The starting design is an 80-residue minibinder set against a GNAT acetyltransferase domain-containing protein from Marinospirillum. All structures and outcomes here are computed predictions, untested by experiment.

Target: MPVQIVEVNLQALEEHPDWRADLEKIYSEAESLRRSFEDQALEAPEFVEAVLEDQDSWFAGALFNDHLIGAVLVTQSQDSWYLRHLCVREVTRRRGVGSRLMALVASSARAKGLDVWVPGKQLTLADQMLVRRLGYTHHPETGDFLLESA

Starting binder: DVRAIYPGAKTLEVFFDDGVSYRFPARAVRTPNALAAAIPDPRHRAALARLFAEQADKSDFVAAGDDDDYENESYADFLR

Here is the predicted structure of the unmutated complex.
Amino acid sequence: MPVQIVEVNLQALEEHPDWRADLEKIYSEAESLRRSFEDQALEAPEFVEAVLEDQDSWFAGALFNDHLIGAVLVTQSQDSWYLRHLCVREVTRRRGVGSRLMALVASSARAKGLDVWVPGKQLTLADQMLVRRLGYTHHPETGDFLLESA
Amino acid sequence: DVRAIYPGAKTLEVFFDDGVSYRFPARAVRTPNALAAAIPDPRHRAALARLFAEQADKSDFVAAGDDDDYENESYADFLR
């Protein structure tokens, strides 16, 4: 059964209240740097709440067998999406989930005519290699990585 | 130690403190493991391993960083 992408905002949680617990489990496995919002490191429940309360932010979730097994933070600004904090449940259990989630998010943005950025400030070398494999190009003036809609 | 890495759209250049550098087609060194395998000098591989180890806790995409090594396996089989 393939992984599906879902947008997880407050409205989605009214229909799927168990997804909040899934998100908290996902991000509780992350280092504290991967749970920061507006430059504030937060525990997993507070991080999830802060993202969901922000009008321009949501999670793109990887759904498998009715549970979220991975997520990435999406923030929309003007005609662009900004992706941060990709986290997948226990990396050793799943192969390719993170890349698949990123690819599906990019496909969704392309369908809407939106550019996708990955901020480069906190990316490790391995992260940069990954986003480059996914088709992003380095923008040296900002250090960020861009995937153009067209 | 690794002095600099210049990631381009088509190439990757790695510079070490001893003045040695390597240039690879980006498609040939798509992951940290593939890059390490492409470098012949064990001291340079060790320096690169230290860099990746120092950065491991700081990864914003760590779950996706190993995907190249796993892309040929079905994750559905793992979840069964």

A long binder loop lies across the site. Its D60 hydrogen-bonds to target H85, F61 sits among target L86, M102, V118, L123 and L130, and D67 meets the target backbone at G96 and S99. On one side, binder I5, P32, L35 and F52 cover the target helix carrying L125, A126 and M129. On the other, the binder's last helix reaches target F64, T92 and V97.

Each step is compared with the reference, the best design so far.

## Step 1: V62Q

Binder V62, in the long loop, only grazes target R34. Glutamine is predicted to diminish binding, so the start remains the reference. The variant has no reliable placement from which to read a cause.

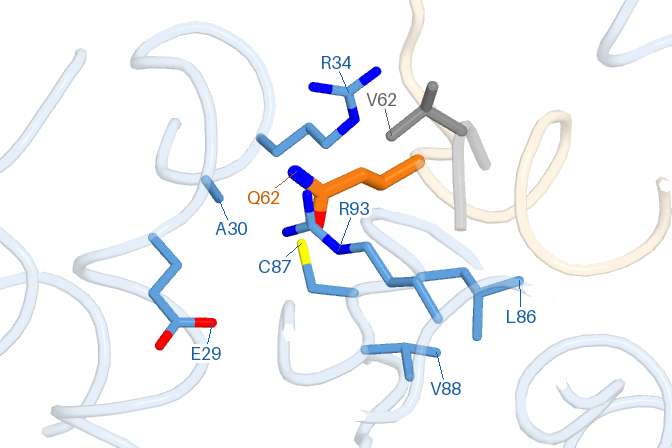
V62Q, with the old side chain gray, the new one orange, and target residues including R34, L86 and V88 blue. Dashes in these pictures mark polar contacts in a single prediction; the discussion ignores those that don't recur across predictions.

## Step 2: P7L

Binder P7, on the first strand, lightly brushes target Q128, R132 and H138. The predicted effect of leucine is positive, and P7L enters the reference. L7 rests against Q128 and R132 and hydrogen-bonds to H138 through its backbone, while binder L12 gains target M129. Leucine probably helps by offering a longer side chain and the backbone NH that proline lacks.

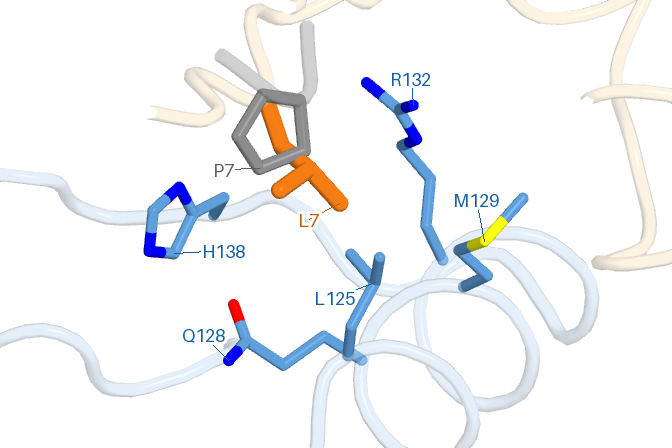
P7L beside target Q128, R132 and H138.

## Step 3: Q55L

In the binder's second helix, Q55 lies against target T124 and hydrogen-bonds to the backbone of target L125. Leucine is predicted to diminish binding sharply and is dropped. No dependable pose emerges, plausibly because a hydrocarbon side chain cannot satisfy the backbone exposed at the start of that target helix.

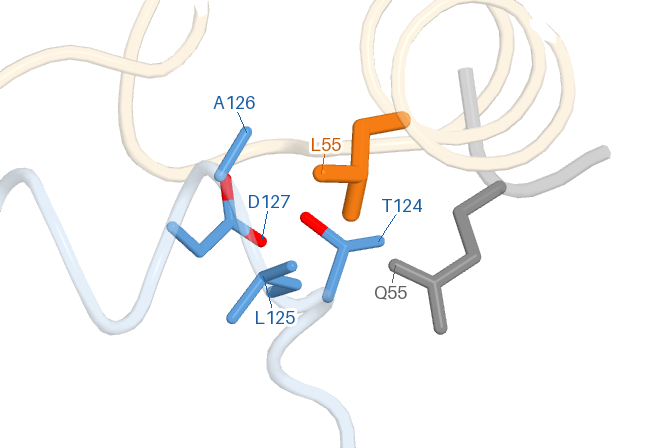
Q55L overlaid on the earlier pose, near target T124 and L125.

## Step 4: V62Q with L7 present

In the current reference, binder V62 leans on target R34 and pairs its backbone with that of target L86. Here glutamine is predicted to boost binding, making P7L+V62Q the reference. Q62 only skims target R34 and D127, but its neighbors adjust: binder A63 trades target R93 for L86, and the backbone of binder A64 bonds to target S99. Given step 1, the benefit seems indirect and dependent on the rest of the binder.

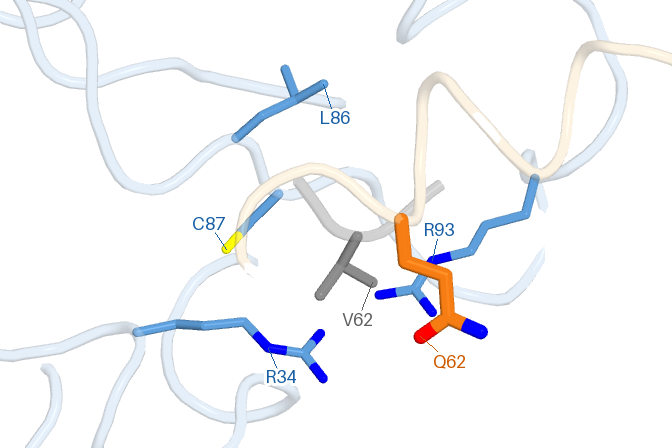
V62Q among target R34, L86, C87 and R93.

## Step 5: D57I+D67L

Binder D57, in the second helix, has marginal contact with target E31 and R34. In the binder loop, D67 hydrogen-bonds to the backbone of target R94, G96, G98 and S99, and to the S99 side chain. The predicted effect is strongly negative, and neither swap is kept. The complex cannot be modelled with confidence. Backbone NH groups at a helix start suit a carboxylate, so losing D67 is a likely cause, though the swaps are not separated.

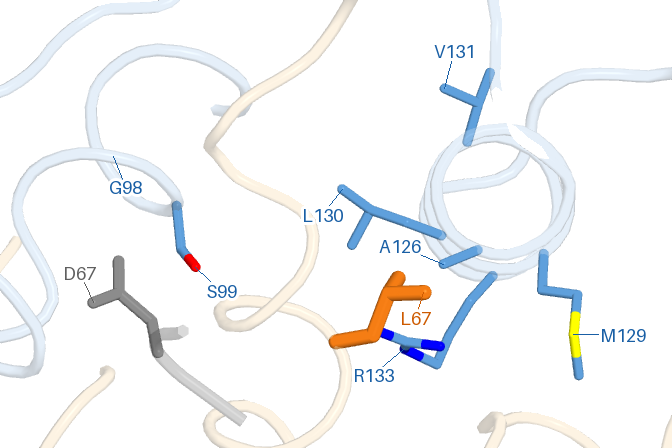
D67L overlaid on the earlier pose, with target G98, S99 and L130.

## Step 6: D66A

Binder loop residue D66 sits against target R94. Alanine is predicted to diminish binding greatly, so D66 stays. A66 touches target R93 and R94 and bonds to the R94 backbone, but binder A64 and D67 lose hydrogen bonds to target S99 and G98, respectively. Aspartate may hold the loop in register while complementing the nearby arginines.

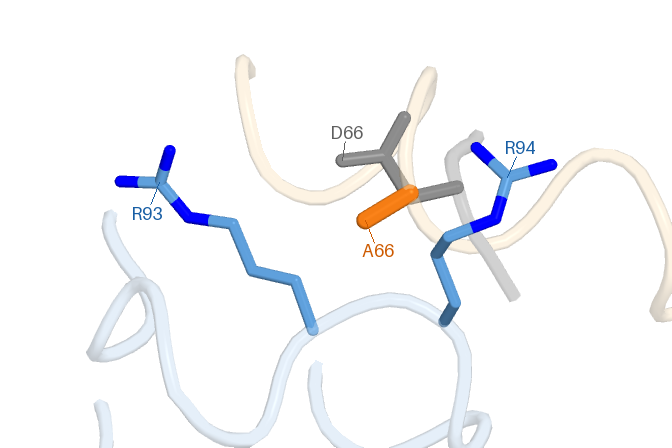
D66A next to target R93 and R94.

## Step 7: F78M

F78, in the binder's last helix, has no consistent target contact in this reference. Methionine has a large negative predicted effect and is set aside. The variant's placement is uncertain, and the contacts do not explain the loss.

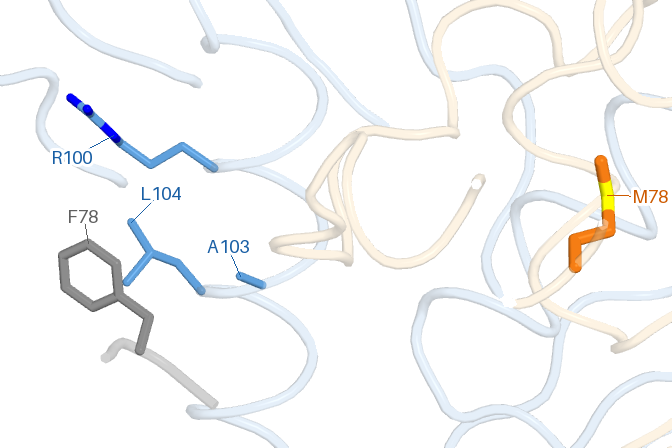
F78M overlaid on the earlier pose, with target R100, A103 and L104.

## Step 8: L7R+Y70F

Binder L7 contacts target Q128, M129, R132 and H138, while binder loop residue Y70 lies along target R94, R95 and G96. Together the swaps are predicted to diminish binding severely, and the reference holds. There is no trustworthy pose. An arginine near target R132 could be repelled, but the missing tyrosine hydroxyl may also matter.

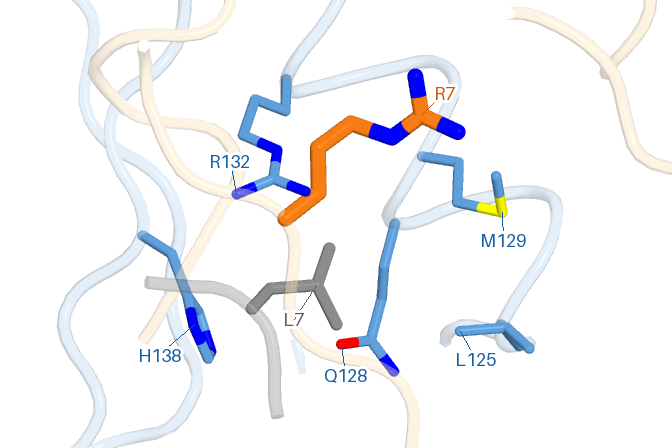
L7R overlaid on the earlier pose, near target Q128, M129 and R132.

## Step 9: Q62E

Binder Q62 makes only glancing contact with target R34 and D127. For glutamate the predicted effect is strongly negative, and Q62 remains. The variant finds no clear position. Since the side chains are nearly the same shape, charge is the likely cause, perhaps through repulsion from target D127.

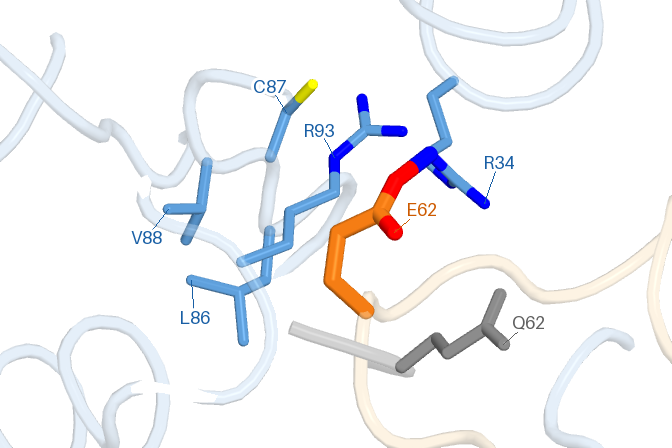
Q62E with target R34, L86 and R93.

## Step 10: D60H

Binder D60 hydrogen-bonds to both the side chain and backbone of target H85, while its own backbone engages target L86 and D127. Histidine is predicted to diminish binding markedly and is not retained. H60 touches target L33, H85 and Q122, bonds to Q122 and keeps the L86 link. However, the H85 hydrogen bonds vanish, as does the one from binder F61 to target D127. The new contacts apparently cannot replace that network.

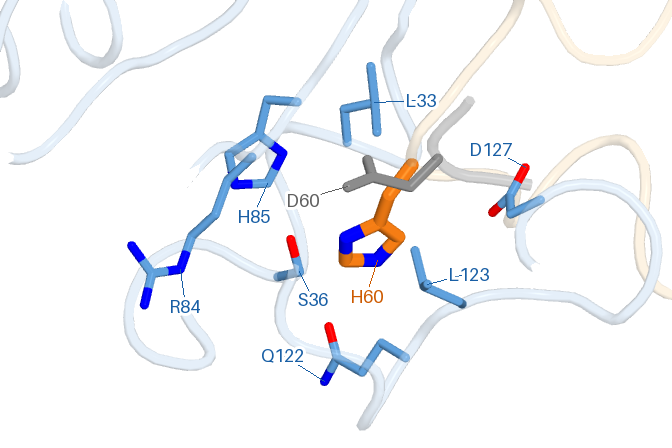
D60H among target L33, H85, Q122 and D127.

## Step 11: K58M

K58, in the binder's second helix, is just within reach of target L33, Q122, T124 and D127. A large negative predicted effect follows the swap, so lysine stays. M58 grazes target S32, Q122 and T124, and the binder shifts, with its L7, T11 and L12 losing contacts to target H138, R132 and M129, respectively. Lysine's charge may help set the orientation near target D127.

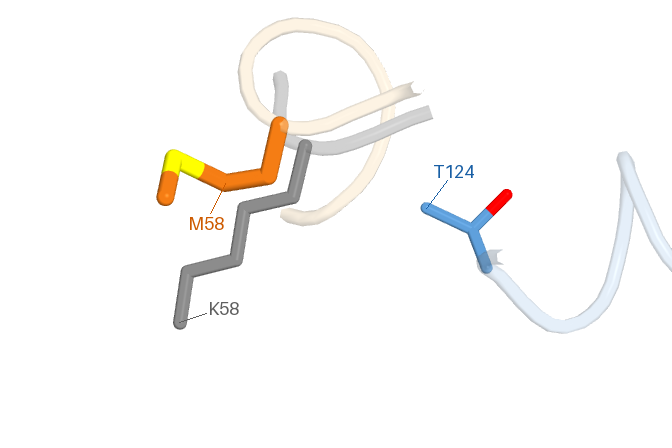
K58M beside target T124.

## Step 12: P32F+D67V

Binder P32, in the first helix, rests on target A126 and M129, and binder D67 holds the target backbone between R94 and S99. The pair is predicted to diminish binding heavily and is discarded. No reliable complex results. As in step 5, a nonpolar residue cannot make D67's side-chain hydrogen bonds, although crowding by phenylalanine could contribute too.

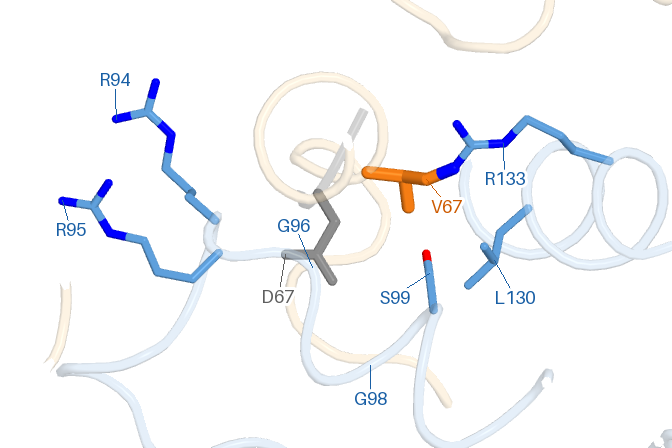
D67V near target R94, G96, G98 and S99.

## Step 13: D60L

This swap returns to binder D60, the hydrogen-bond partner of target H85. The predicted effect of leucine is strongly negative, leaving the reference unchanged. L60 contacts target Q122 and L123, and its backbone bonds to target H85, L86 and D127. Binder S59 and F61, however, lose backbone bonds to target R34 and D127. With step 10, this suggests that the position needs aspartate's small, charged side chain.

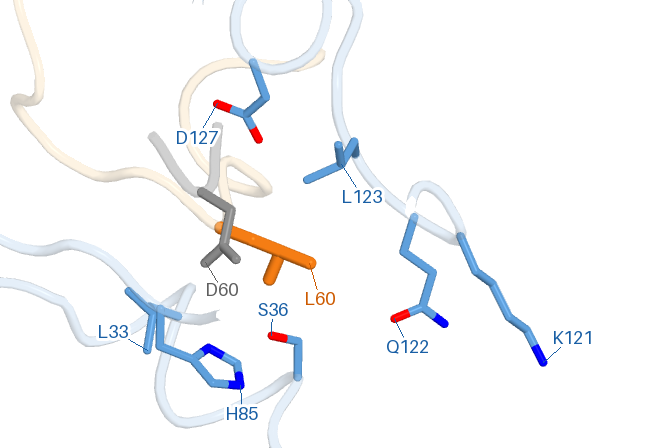
D60L among target H85, Q122, L123 and D127.

## Step 14: I5R+Y70D

Binder I5, on the first strand, touches target L125, and binder Y70 lies against target R94, R95 and G96. The pair is predicted to boost binding, and both swaps join the reference. R5 has no persistent target contact, and D70 only brushes R94. The strand's contacts are redistributed: binder A4 takes up L125 and binder Y6 meets target Q128 and R132, while binder L7 leaves target Q128, M129 and R132. This new seating may help, as may an acid near the target's arginines, but this step cannot apportion the credit.

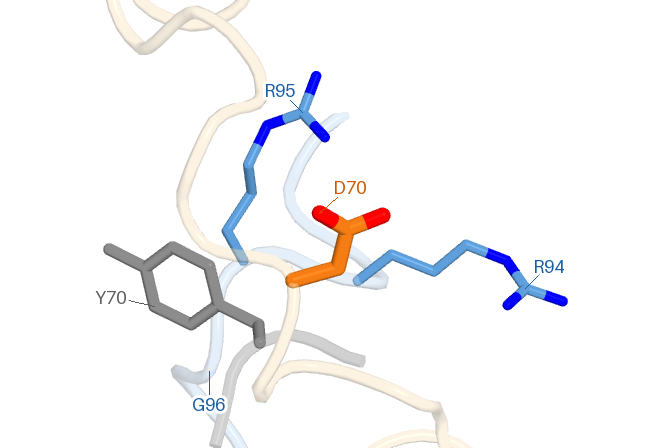
Y70D beside target R94, R95 and G96.

## Step 15: R30M

Binder loop residue R30 lies against target R133 and hydrogen-bonds to it through its own backbone. The predicted effect of methionine is roughly neutral, and the reference keeps R30. M30 preserves both interactions and also touches target R132. Elsewhere, binder D69 gains a salt bridge to target R94, and binder A64 loses target G98. The backbone bond and a long side chain seem to matter more here than charge.

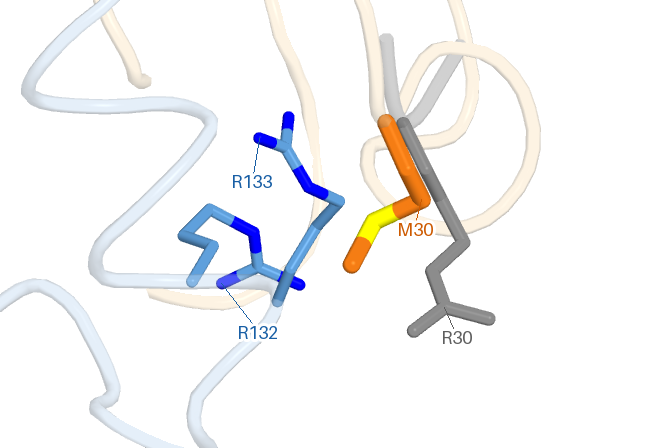
R30M next to target R132 and R133.

## Step 16: L12I

On the binder's second strand, L12 now has only faint contact with target L125 and M129. Isoleucine is predicted to diminish binding substantially and is left out. The pose is uncertain, and such light contacts do not explain the result. Branching closer to the backbone might disturb the binder's own packing.

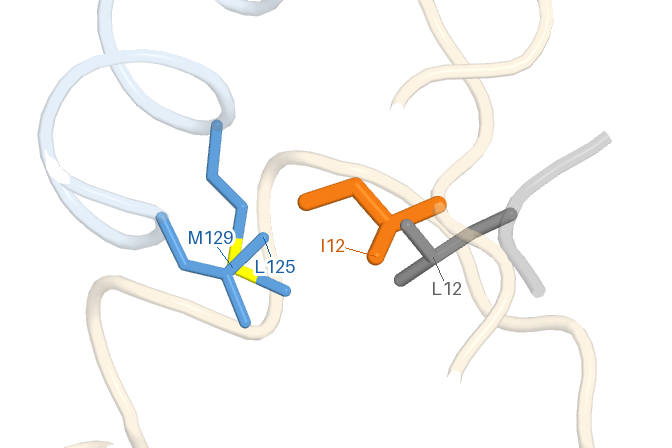
L12I overlaid on the earlier pose, near target L125 and M129.

## Step 17: Q55F

Binder Q55 still touches target T124 and bonds to the backbone of target L125. Phenylalanine has a strongly negative predicted effect, so glutamine stays. As with leucine, no convincing pose appears. Both replacements lack a polar side chain, which points to the hydrogen bond as the important feature.

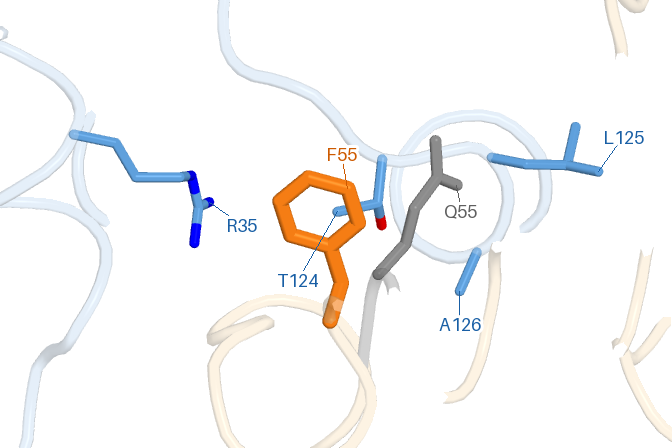
Q55F with target T124, L125 and A126.

## Step 18: R5I

Binder R5 has no regular partner on the target, and this swap restores the original isoleucine while keeping binder D70. It is predicted to diminish binding steeply, and R5 is retained. The variant cannot be placed reliably. Arginine therefore appears to matter when D70 is present, though direct contacts do not show why. It may favor the strand arrangement seen in step 14.

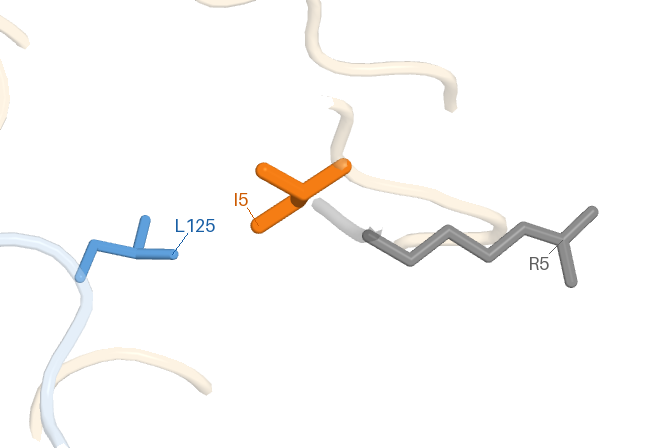
R5I beside target L125.

## The resulting design

The best design is the reference from step 14, I5R+P7L+V62Q+Y70D. Its modelled interface is confident, and its predicted binding is far better than that of the start.

Final binder: DVRARYLGAKTLEVFFDDGVSYRFPARAVRTPNALAAAIPDPRHRAALARLFAEQADKSDFQAAGDDDDDENESYADFLR

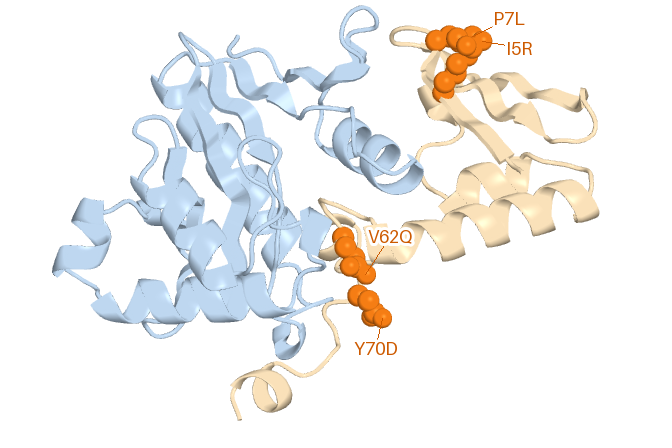
The final complex, with the target pale blue, the binder pale orange and the side chains that differ from the start as orange spheres.

## What this target wants

The predictions favor precise polar anchors on the binder: glutamine at 55 for the backbone of target L125, and aspartate at 60 for target H85. They also favor an acidic loop facing target R93 to S99. Binder D66, and probably D67, are worth keeping, although in the final pose it is binder D68 that bonds to target S99 and binder E73 that pairs with target R95.

Nonpolar side chains supply much of the remaining modelled interface. Binder F61 sits among target L86, M102, V118 and L123. Binder A4, Y6, P32, L35 and F52 cover the target helix from L125 to R132, and binder F78 and L79 reach target V91, T92 and F64. Of these, only F78 is tested by a single swap. Binder position 30 accepts arginine or methionine.

Binder R5, L7 and Q62 are favored in the backgrounds tested, despite little direct contact in the final pose, while D70 has no demonstrated benefit of its own. The predictions argue against hydrophobic replacements for the polar anchors, histidine at 60 and a negative charge at 62. They also favor keeping binder L12, K58 and F78, since a residue with little target contact in one pose is not necessarily free to change.